Substitutions in a minibinder against an IrrE N-terminal-like domain-containing protein

The target is an IrrE N-terminal-like domain-containing protein from Bacillota, possibly just one domain of it.

Target sequence: MNKLEKLMDKYNHLNFTFTNDMPNKLRGLCIGNDIYINNQTNKTISEKIVTISEEIAHFETTIGNIIDQQSLMNRKQEHLARKLGGERLFTLDDLIRCWQNGIRAPWDIAEELDITVESVLATIENYRNSLGVRFRYKDYCIRFISDMNVRIKKKI

Starting binder, the first template: NSKVPKIRISPNSEPMNLEELLEMLQYIAKMLTELIRKHEASDEDNSDIIAQLKKLRSEVRRQIRETKAKIEAEAAQ

Folding the sequences together gives this model.
């Protein structure tokens, strides 16, 4: 199974529908256990994977009904869903593995993981914001010099 | 309290104007109607979920009316 099929199979209690009639301002929509993905704004498999991972995070983290004209663009809830969805697809273990194999540029990481480069960059920024610019993970010290420049040293 | 269906959107870009918001709300009401019909056609006893979907659709329809009123008020300015 490809990465998209594996992800949907892992969450098989959810109903995934890919649709062509969704407004272009929406990438996805979740109503209860029904998840709708906009084919017009998610044309590649990598885009679909990123969006589905975010919708699963909405399902897991959304508190109550949040449809309100003033809150439809609730930045904290959207940020959390994008953070959790991105980190599911690009873990610190993935970062270390890519770096050790010489896969270090964001576009090369995106190709390796079959996700969008935008998701790679956003996830790196989210790790930097939540873990700091320098931290220890397992046997490694990770340093985020910028959104596009990460250094990793193995520690004993 | 997990019986109440939750609605969450994933916007494509930065904030929607009133007409884009109206389009989105109308789409959500359409999807709720389709889900209600699906559950009504099922042989299963879906009365709880149908009632909750109808309540949610009523709230979305209220927001549609409010959004239309705001668009009309802005056009009159």
């Amino acid at each position: 199974m490809n990465k998209l099929e594996k992800l949907m199979d892992k969450y098989n209690h959810l109903n995934f529908t890919f649709t062509n009639d969704m407004p272009n301002k929406l990438r996805g929509l979740c109503i209860g256990n029904d998840i709708y993905i906009n084919n017009q704004t998610n044309k590649t498999i990598s885009e679909k994977i990123v969006t589905i991972s975010e919708e699963i995070a909405h399902f897991e983290t959304t508190i109550g009904n949040i449809i309100d004209q003033q809150s439809l663009m609730n930045r904290k809830q959207e940020h959390l869903a994008r953070k959790l969805g991105g980190e599911r697809l690009f873990t610190l273990d993935d970062l270390i593995r890519c770096w050790q194999n010489g896969i270090r540029a964001p576009w090369d990481i995106a190709e390796e993981l079959d996700i969008t480069v935008e998701s790679v960059l956003a996830t790196i920024e989210n790790y930097r914001n939540s873990l700091g610019v320098r931290f220890r993970y397992k046997d490694y010290c990770i340093r985020f010099i910028s959104d596009m420049n990460v250094r990793i040293k193995k520690k004993i | 309290n997990s019986k109440v269906p939750k609605i969450r959107i994933s916007p494509n870009s930065e904030p929607m104007n009133l007409e884009e918001l109206l389009e989105m709300l109308q789409y959500i009401a359409k999807m709720l109607t389709e889900l209600i019909r699906k559950h009504e056609a099922s042989d299963e006893d879906n009365s709880d979920i149908i009632a909750q979907l109808k309540k949610l659709r009523s709230e979305v329809r209220r927001q549609i009316r409010e959004t239309k009123a705001k668009i009309e008020a802005e056009a009159a300015q």

All structures and binding effects described here are computed, not measured.

Round 1. Q: The binder receives M24→R, Y27→M, V60→L and E66→D. Its M24 rests on target L26 and L72, while Y27 hydrogen-bonds to target D21 and lies against M22, P23 and L29. Binder V60 grazes target I67, and E66 has no steady partner. Is a colleague right to expect poorer binding? A: Yes, predicted binding is far poorer, and the template stays. The variant cannot be placed reliably, so its contacts are unknown. A charge in a hydrophobic patch and the missing tyrosine are both plausible causes.

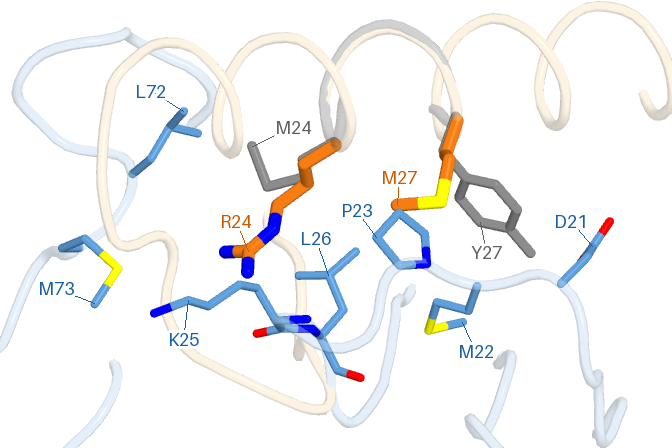
Y27→M and M24→R overlaid on the template's pose near target D21, P23, L26 and L72, with old side chains gray, new ones orange and target residues blue. These views use one predicted model apiece and draw its polar contacts as dashes; the text counts only contacts that most of the models share.

Round 2. Q: Binder M31, in the first helix, leans on target Y36. What consequence does M31→A have for predicted binding? A: Essentially none, and the substitution is not kept. Alanine only brushes target I31 and Y36, which suggests that the methionine's packing adds little.

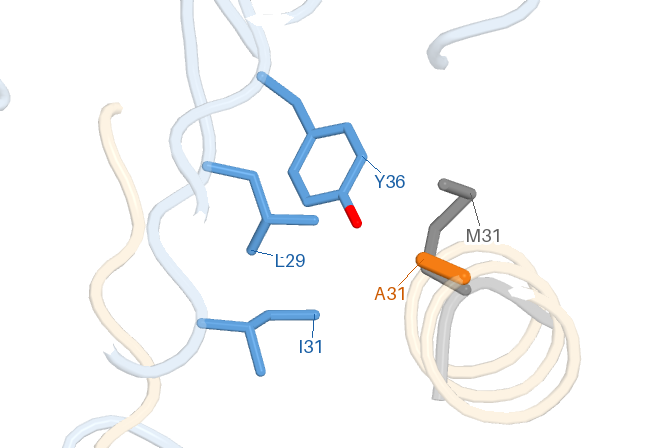
M31→A beside target L29, I31 and Y36.

Round 3. Q: In the binder's strand, R8 hydrogen-bonds to target H58 and Q77 and forms a salt bridge with E78. Binder E20 pairs with target K25, binder L25 has no steady partner, and K70 grazes target Q69. True or false: R8→L, E20→F, L25→Q and K70→M together would favor binding. A: False; they are predicted to disfavor it, and the template stays. Binder L8 keeps the backbone bond to target C30, and F20 lies against target K25 and L26, but both salt bridges disappear. Lost polar contacts may contribute, though no substitution is tested alone.

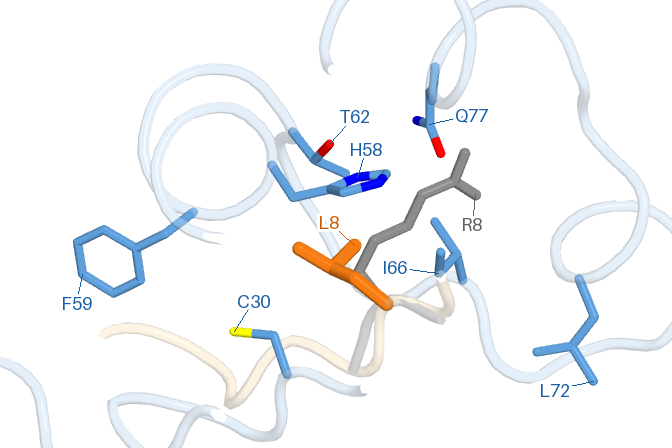
R8→L among target C30, H58, T62, I66 and Q77.

Round 4. Q: Binder I9 sits against target L26 and L72, and N12 hydrogen-bonds to the target backbone at N24 and K25. Binder E14 grazes target K25, and E23 rests on target P23. Do I9→V, N12→G, E14→G and E23→A affect binding at all? A: Not really; the prediction is neutral, and none is kept. The smaller side chains make only glancing contacts, and binder E20 loses its salt bridge. G12 retains the backbone bond to target K25, so main-chain pairing may help the binder tolerate the trimming.

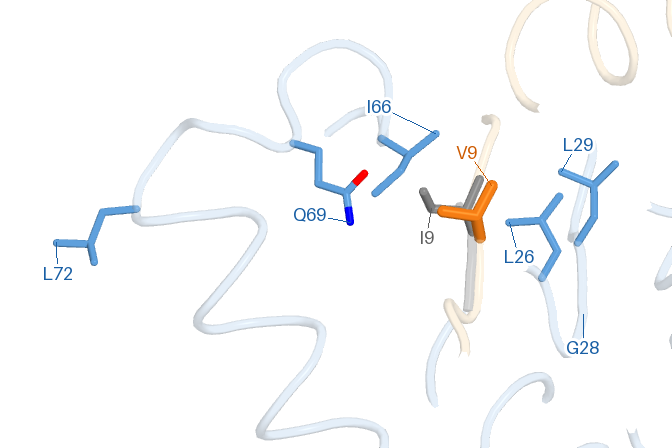
I9→V near target L26, G28, L29 and L72.

Round 5. Q: Binder I7 nestles against target I31 and I67, N12 bonds to target N24 and K25, E20 pairs with that same lysine, and K38 grazes target D34. A colleague thinks I7→V, N12→H, E20→R and K38→L would weaken binding. Do you agree? A: Yes, computed binding is far weaker, and the template stays. No dependable bound arrangement emerges to explain why. Repulsion between the new R20 and target K25 is one possibility.

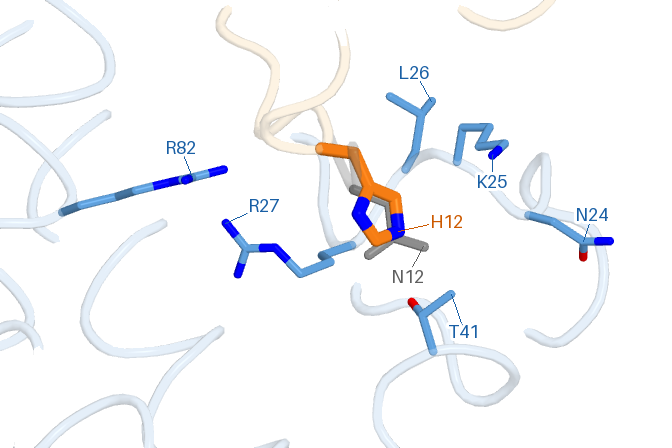
N12→H near target N24, K25, R27 and T41.

Round 6. Q: Binder E20, in the first helix, forms a salt bridge with target K25. How does E20→D affect modelled binding? A: It is about the same, and the template is unchanged. Aspartate still reaches the lysine, so the shorter acid apparently does the same job.

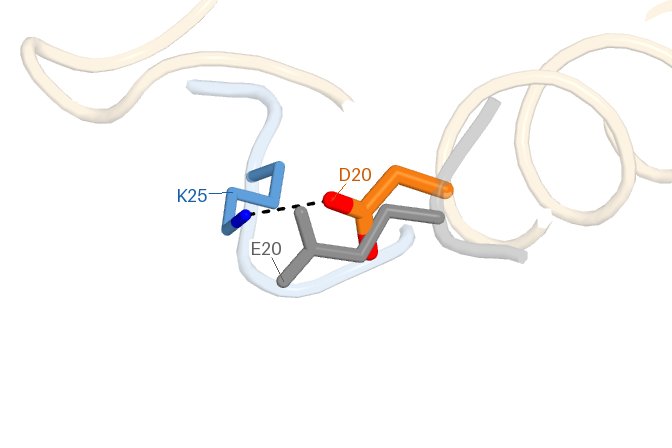
E20→D beside target K25.

Round 7. Q: Binder R8 engages target H58, Q77 and E78, and I9 touches target L26 and L72. Binder S10 hydrogen-bonds to target E55 and H58, and N12 to target N24 and K25. True or false: R8→W, I9→M, S10→W and N12→Q would favor binding. A: False; predicted binding is comparable, and the template stays. Binder W8 lies against target H58, F59 and I66 and bonds to E55, while W10 spreads over target H58, E78 and R82 and bonds to E54. Backbone pairing survives, and the new contacts may simply offset those lost.

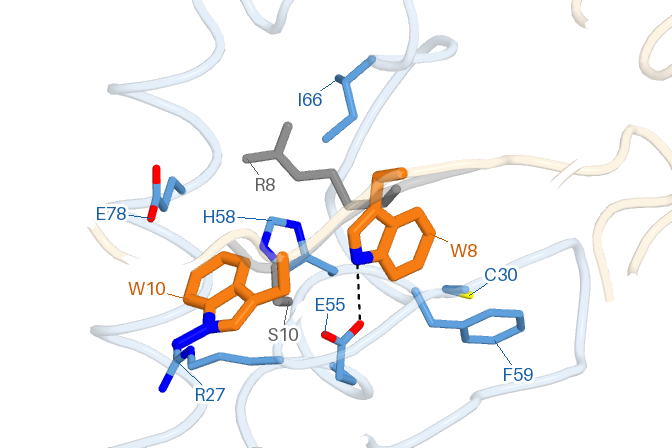
S10→W and R8→W among target R27, E55, H58, F59 and E78.

Round 8. Q: Binder M31 lies against the ring of target Y36. Does M31→D do anything to binding? A: Yes, it is predicted to weaken it, and the template stays. Aspartate touches target I31 and even hydrogen-bonds to Y36. Since alanine is tolerated here, the likely cost is stripping water from a charge beside hydrophobic residues.

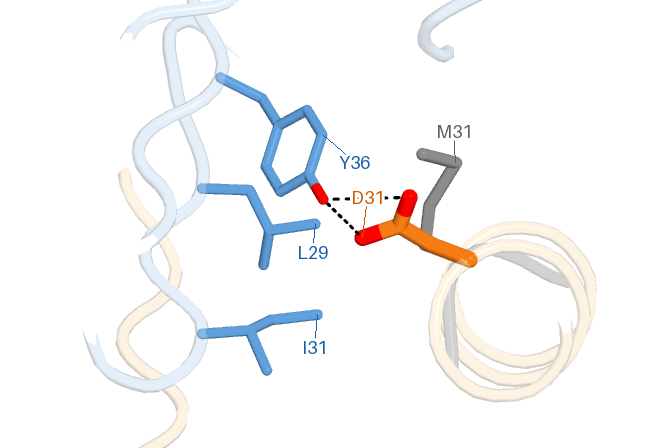
M31→D beside target L29, I31 and Y36.

Round 9. Q: In the loop before the binder's strand, P5 grazes target G32 and N65, and K6 bonds to the target backbone at G32 and T62. Binder E20 and E23 meet target K25 and P23, respectively. Would P5→I, K6→H, E20→D and E23→A give poorer binding, as a colleague suspects? A: No, predicted binding is stronger, and this variant becomes the template. Binder I5 settles on target I31, while H6 keeps the lysine's bonds, adds one to the backbone of target G64 and touches I63. Binder D20 and A23 keep their predecessors' partners. The closer-fitting loop is a likely source of the gain, but no substitution can be credited individually.

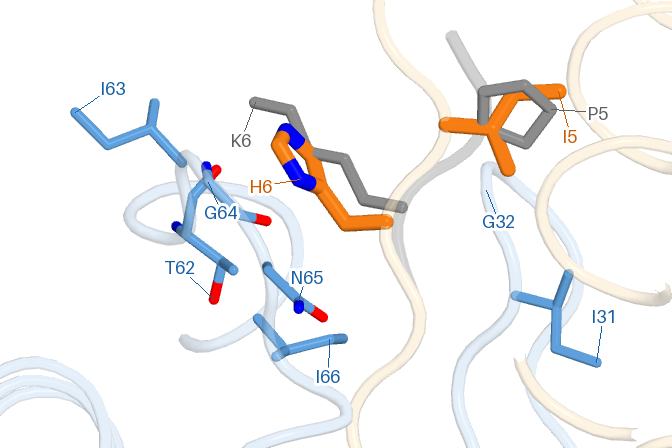
K6→H and P5→I near target I31, G32, T62, I63 and G64.

Round 10. Q: In the new template, binder R8 hydrogen-bonds to target H58, T62 and Q77 and touches I66. What does R8→S do to binding? A: Modelled binding becomes stronger, and S8 joins the template. Serine keeps the backbone bond to target C30 and the contact with H58. Nearby, the backbone of binder I9 gains a hydrogen bond to target H58, and S10 gains one to target E54. A small polar residue may let the strand seat more closely.

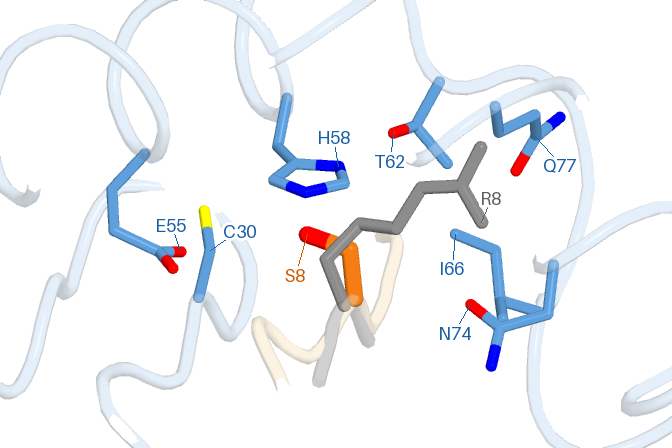
R8→S among target C30, H58, T62, I66 and Q77.

Round 11. Q: Binder M31 still leans on target Y36. True or false: in this template, M31→A would favor binding. A: False; computed binding is essentially unaffected, and M31 stays. Alanine again just skims target I31 and Y36, supporting the idea that bulk is optional here.

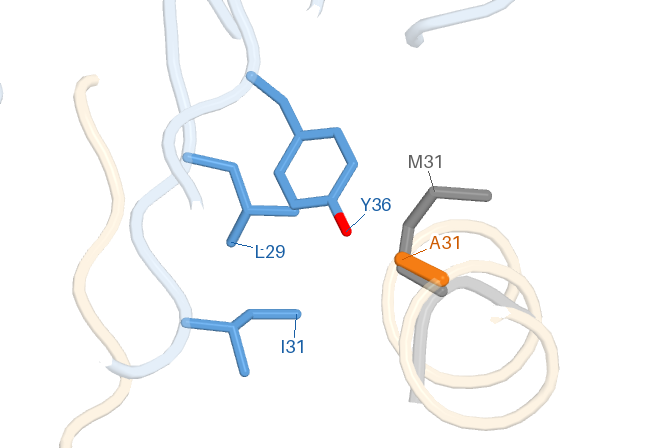
M31→A near target L29, I31 and Y36.

Round 12. Q: Binder M16 rests on target K25 and L26, and D20 pairs with that lysine. In the binder's second helix, L56 grazes target N65 and Q63 touches target I67. Do M16→E, D20→Q, L56→Y and Q63→Y change binding at all? A: Yes, they greatly weaken it in the prediction, and the template stays. The salt bridge moves to binder E16, which no longer touches target L26, and the tyrosines find no new partners. Binder S10 loses hydrogen bonds to target R27 and E54, and N12 loses its bond to target N24. The combination may therefore unsettle the strand and the following loop.

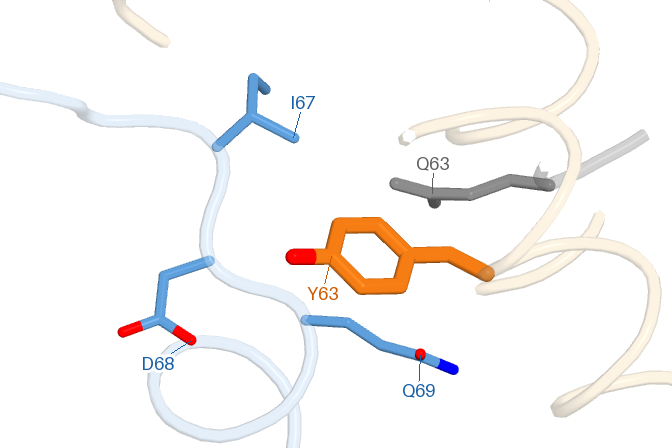
Q63→Y beside target I67, D68 and Q69.

Round 13. Q: Binder N12 bonds to target N24 through its side chain and to target K25 through its backbone. My colleague expects N12→G to weaken binding; is that so? A: No, predicted binding is comparable, and the template keeps N12. Glycine preserves the backbone bond, which suggests that the side chain is dispensable.

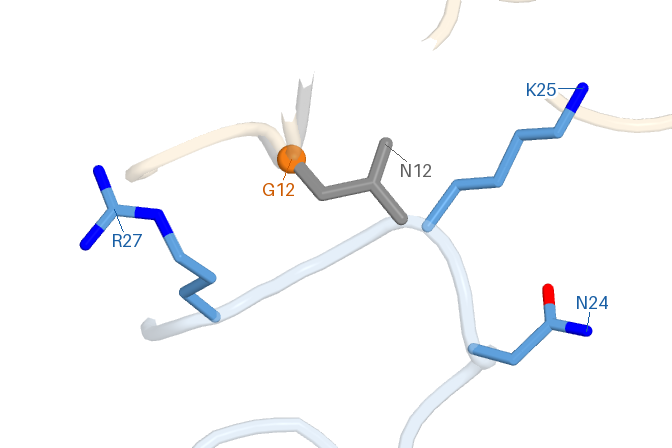
N12→G beside target N24, K25 and R27.

Round 14. Q: Binder L25, in the first helix, makes no lasting contact with the target. What consequence does L25→F have? A: Computed binding becomes stronger, and F25 enters the template. The ring reaches target D68 and L72, and binder P11 gains contact with target M73. The larger hydrophobic side chain probably fills a gap that leucine cannot span.

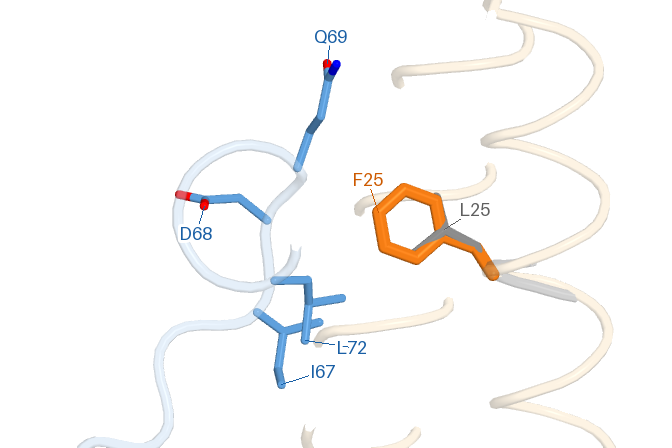
L25→F near target I67, D68, Q69 and L72.

Round 15. Q: Binder I7 touches target I31, I67 and L72, and S8 meets target H58 and T62. Binder I9 rests on target L26 and L72, and L21 on target Q69. True or false: I7→V, S8→P, I9→V and L21→M would favor binding. A: False; they are predicted to disfavor it, and the template stays. Neither valine holds the contact with target L72, V9 lacks the backbone bond to target H58, and M21 has no steady partner. Binder P8 still bonds to target C30. Because I9→V is tolerated in round 4, the cost may come from shortening both isoleucines or from proline's rigidity.

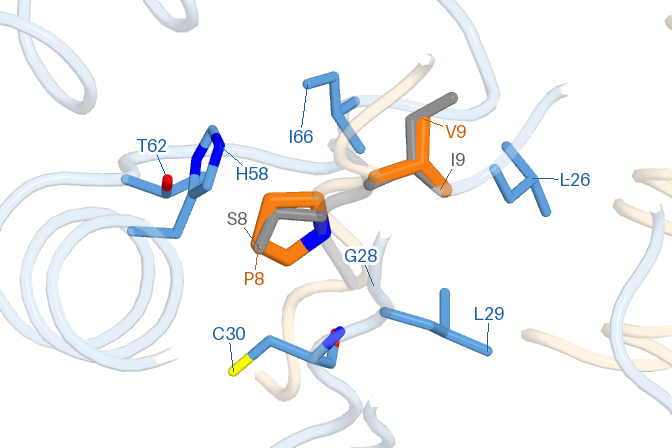
S8→P and I9→V among target L26, L29, C30, H58 and T62.

Round 16. Q: Binder L56 now sits against target I67. Does L56→M make any difference? A: Not really; predicted binding is similar, and L56 stays. Methionine lightly brushes target I31, N65 and I67. Binder I7 gains a backbone bond to target G64 while I9 and S10 lose bonds to target H58, changes that may cancel out.

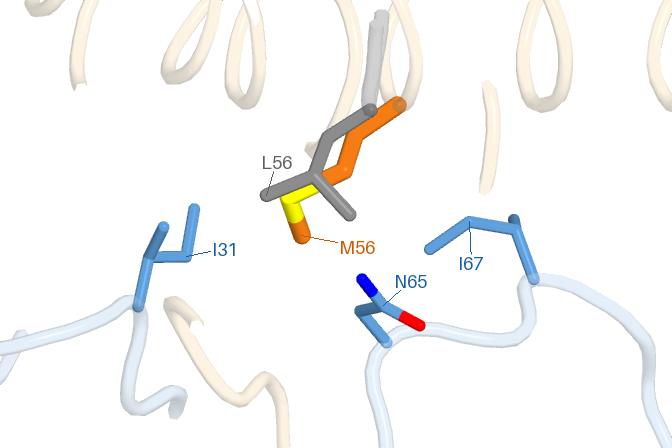
L56→M near target I31, N65 and I67.

The best design overall is the template from round 14, carrying P5→I, K6→H, R8→S, E20→D, E23→A and L25→F. Its interface is modelled with confidence, and it is predicted to bind far better than the starting binder.

Final sequence: NSKVIHISISPNSEPMNLEDLLAMFQYIAKMLTELIRKHEASDEDNSDIIAQLKKLRSEVRRQIRETKAKIEAEAAQ

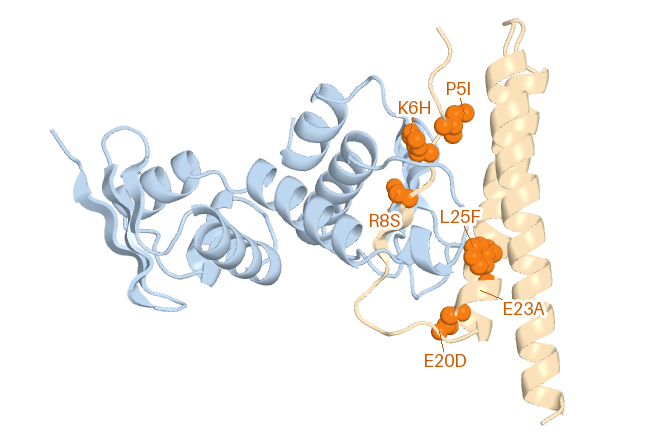
The final complex, with the target pale blue, the binder pale orange and side chains that differ from the start as orange spheres.

The predictions favor a binder whose residues 6 to 12 pair backbone to backbone with target G32, C30, G28, R27 and K25. In that stretch, isoleucines at 7 and 9 cover hydrophobic target residues L26, I31, I67 and L72, and S10 hydrogen-bonds to target E54, E55 and H58. The best-supported gains are a small serine at binder position 8 and an aromatic ring at 25. Isoleucine at 5 and histidine at 6 are favored as part of a group.

Beyond the strand, the favored designs keep hydrophobic binder M16 and M24 against target L26, binder Y27 across target D21 to P23, and an acid at binder position 20 facing target K25. The binder's side chains at 12 and 31 can be trimmed at little predicted cost, but aspartate at 31 is disfavored. With less certainty, because these changes come in groups, the predictions also argue against charge at binder position 16 or 24, removing the acid at 20 or the tyrosine at 27, valine at 7 and proline at 8.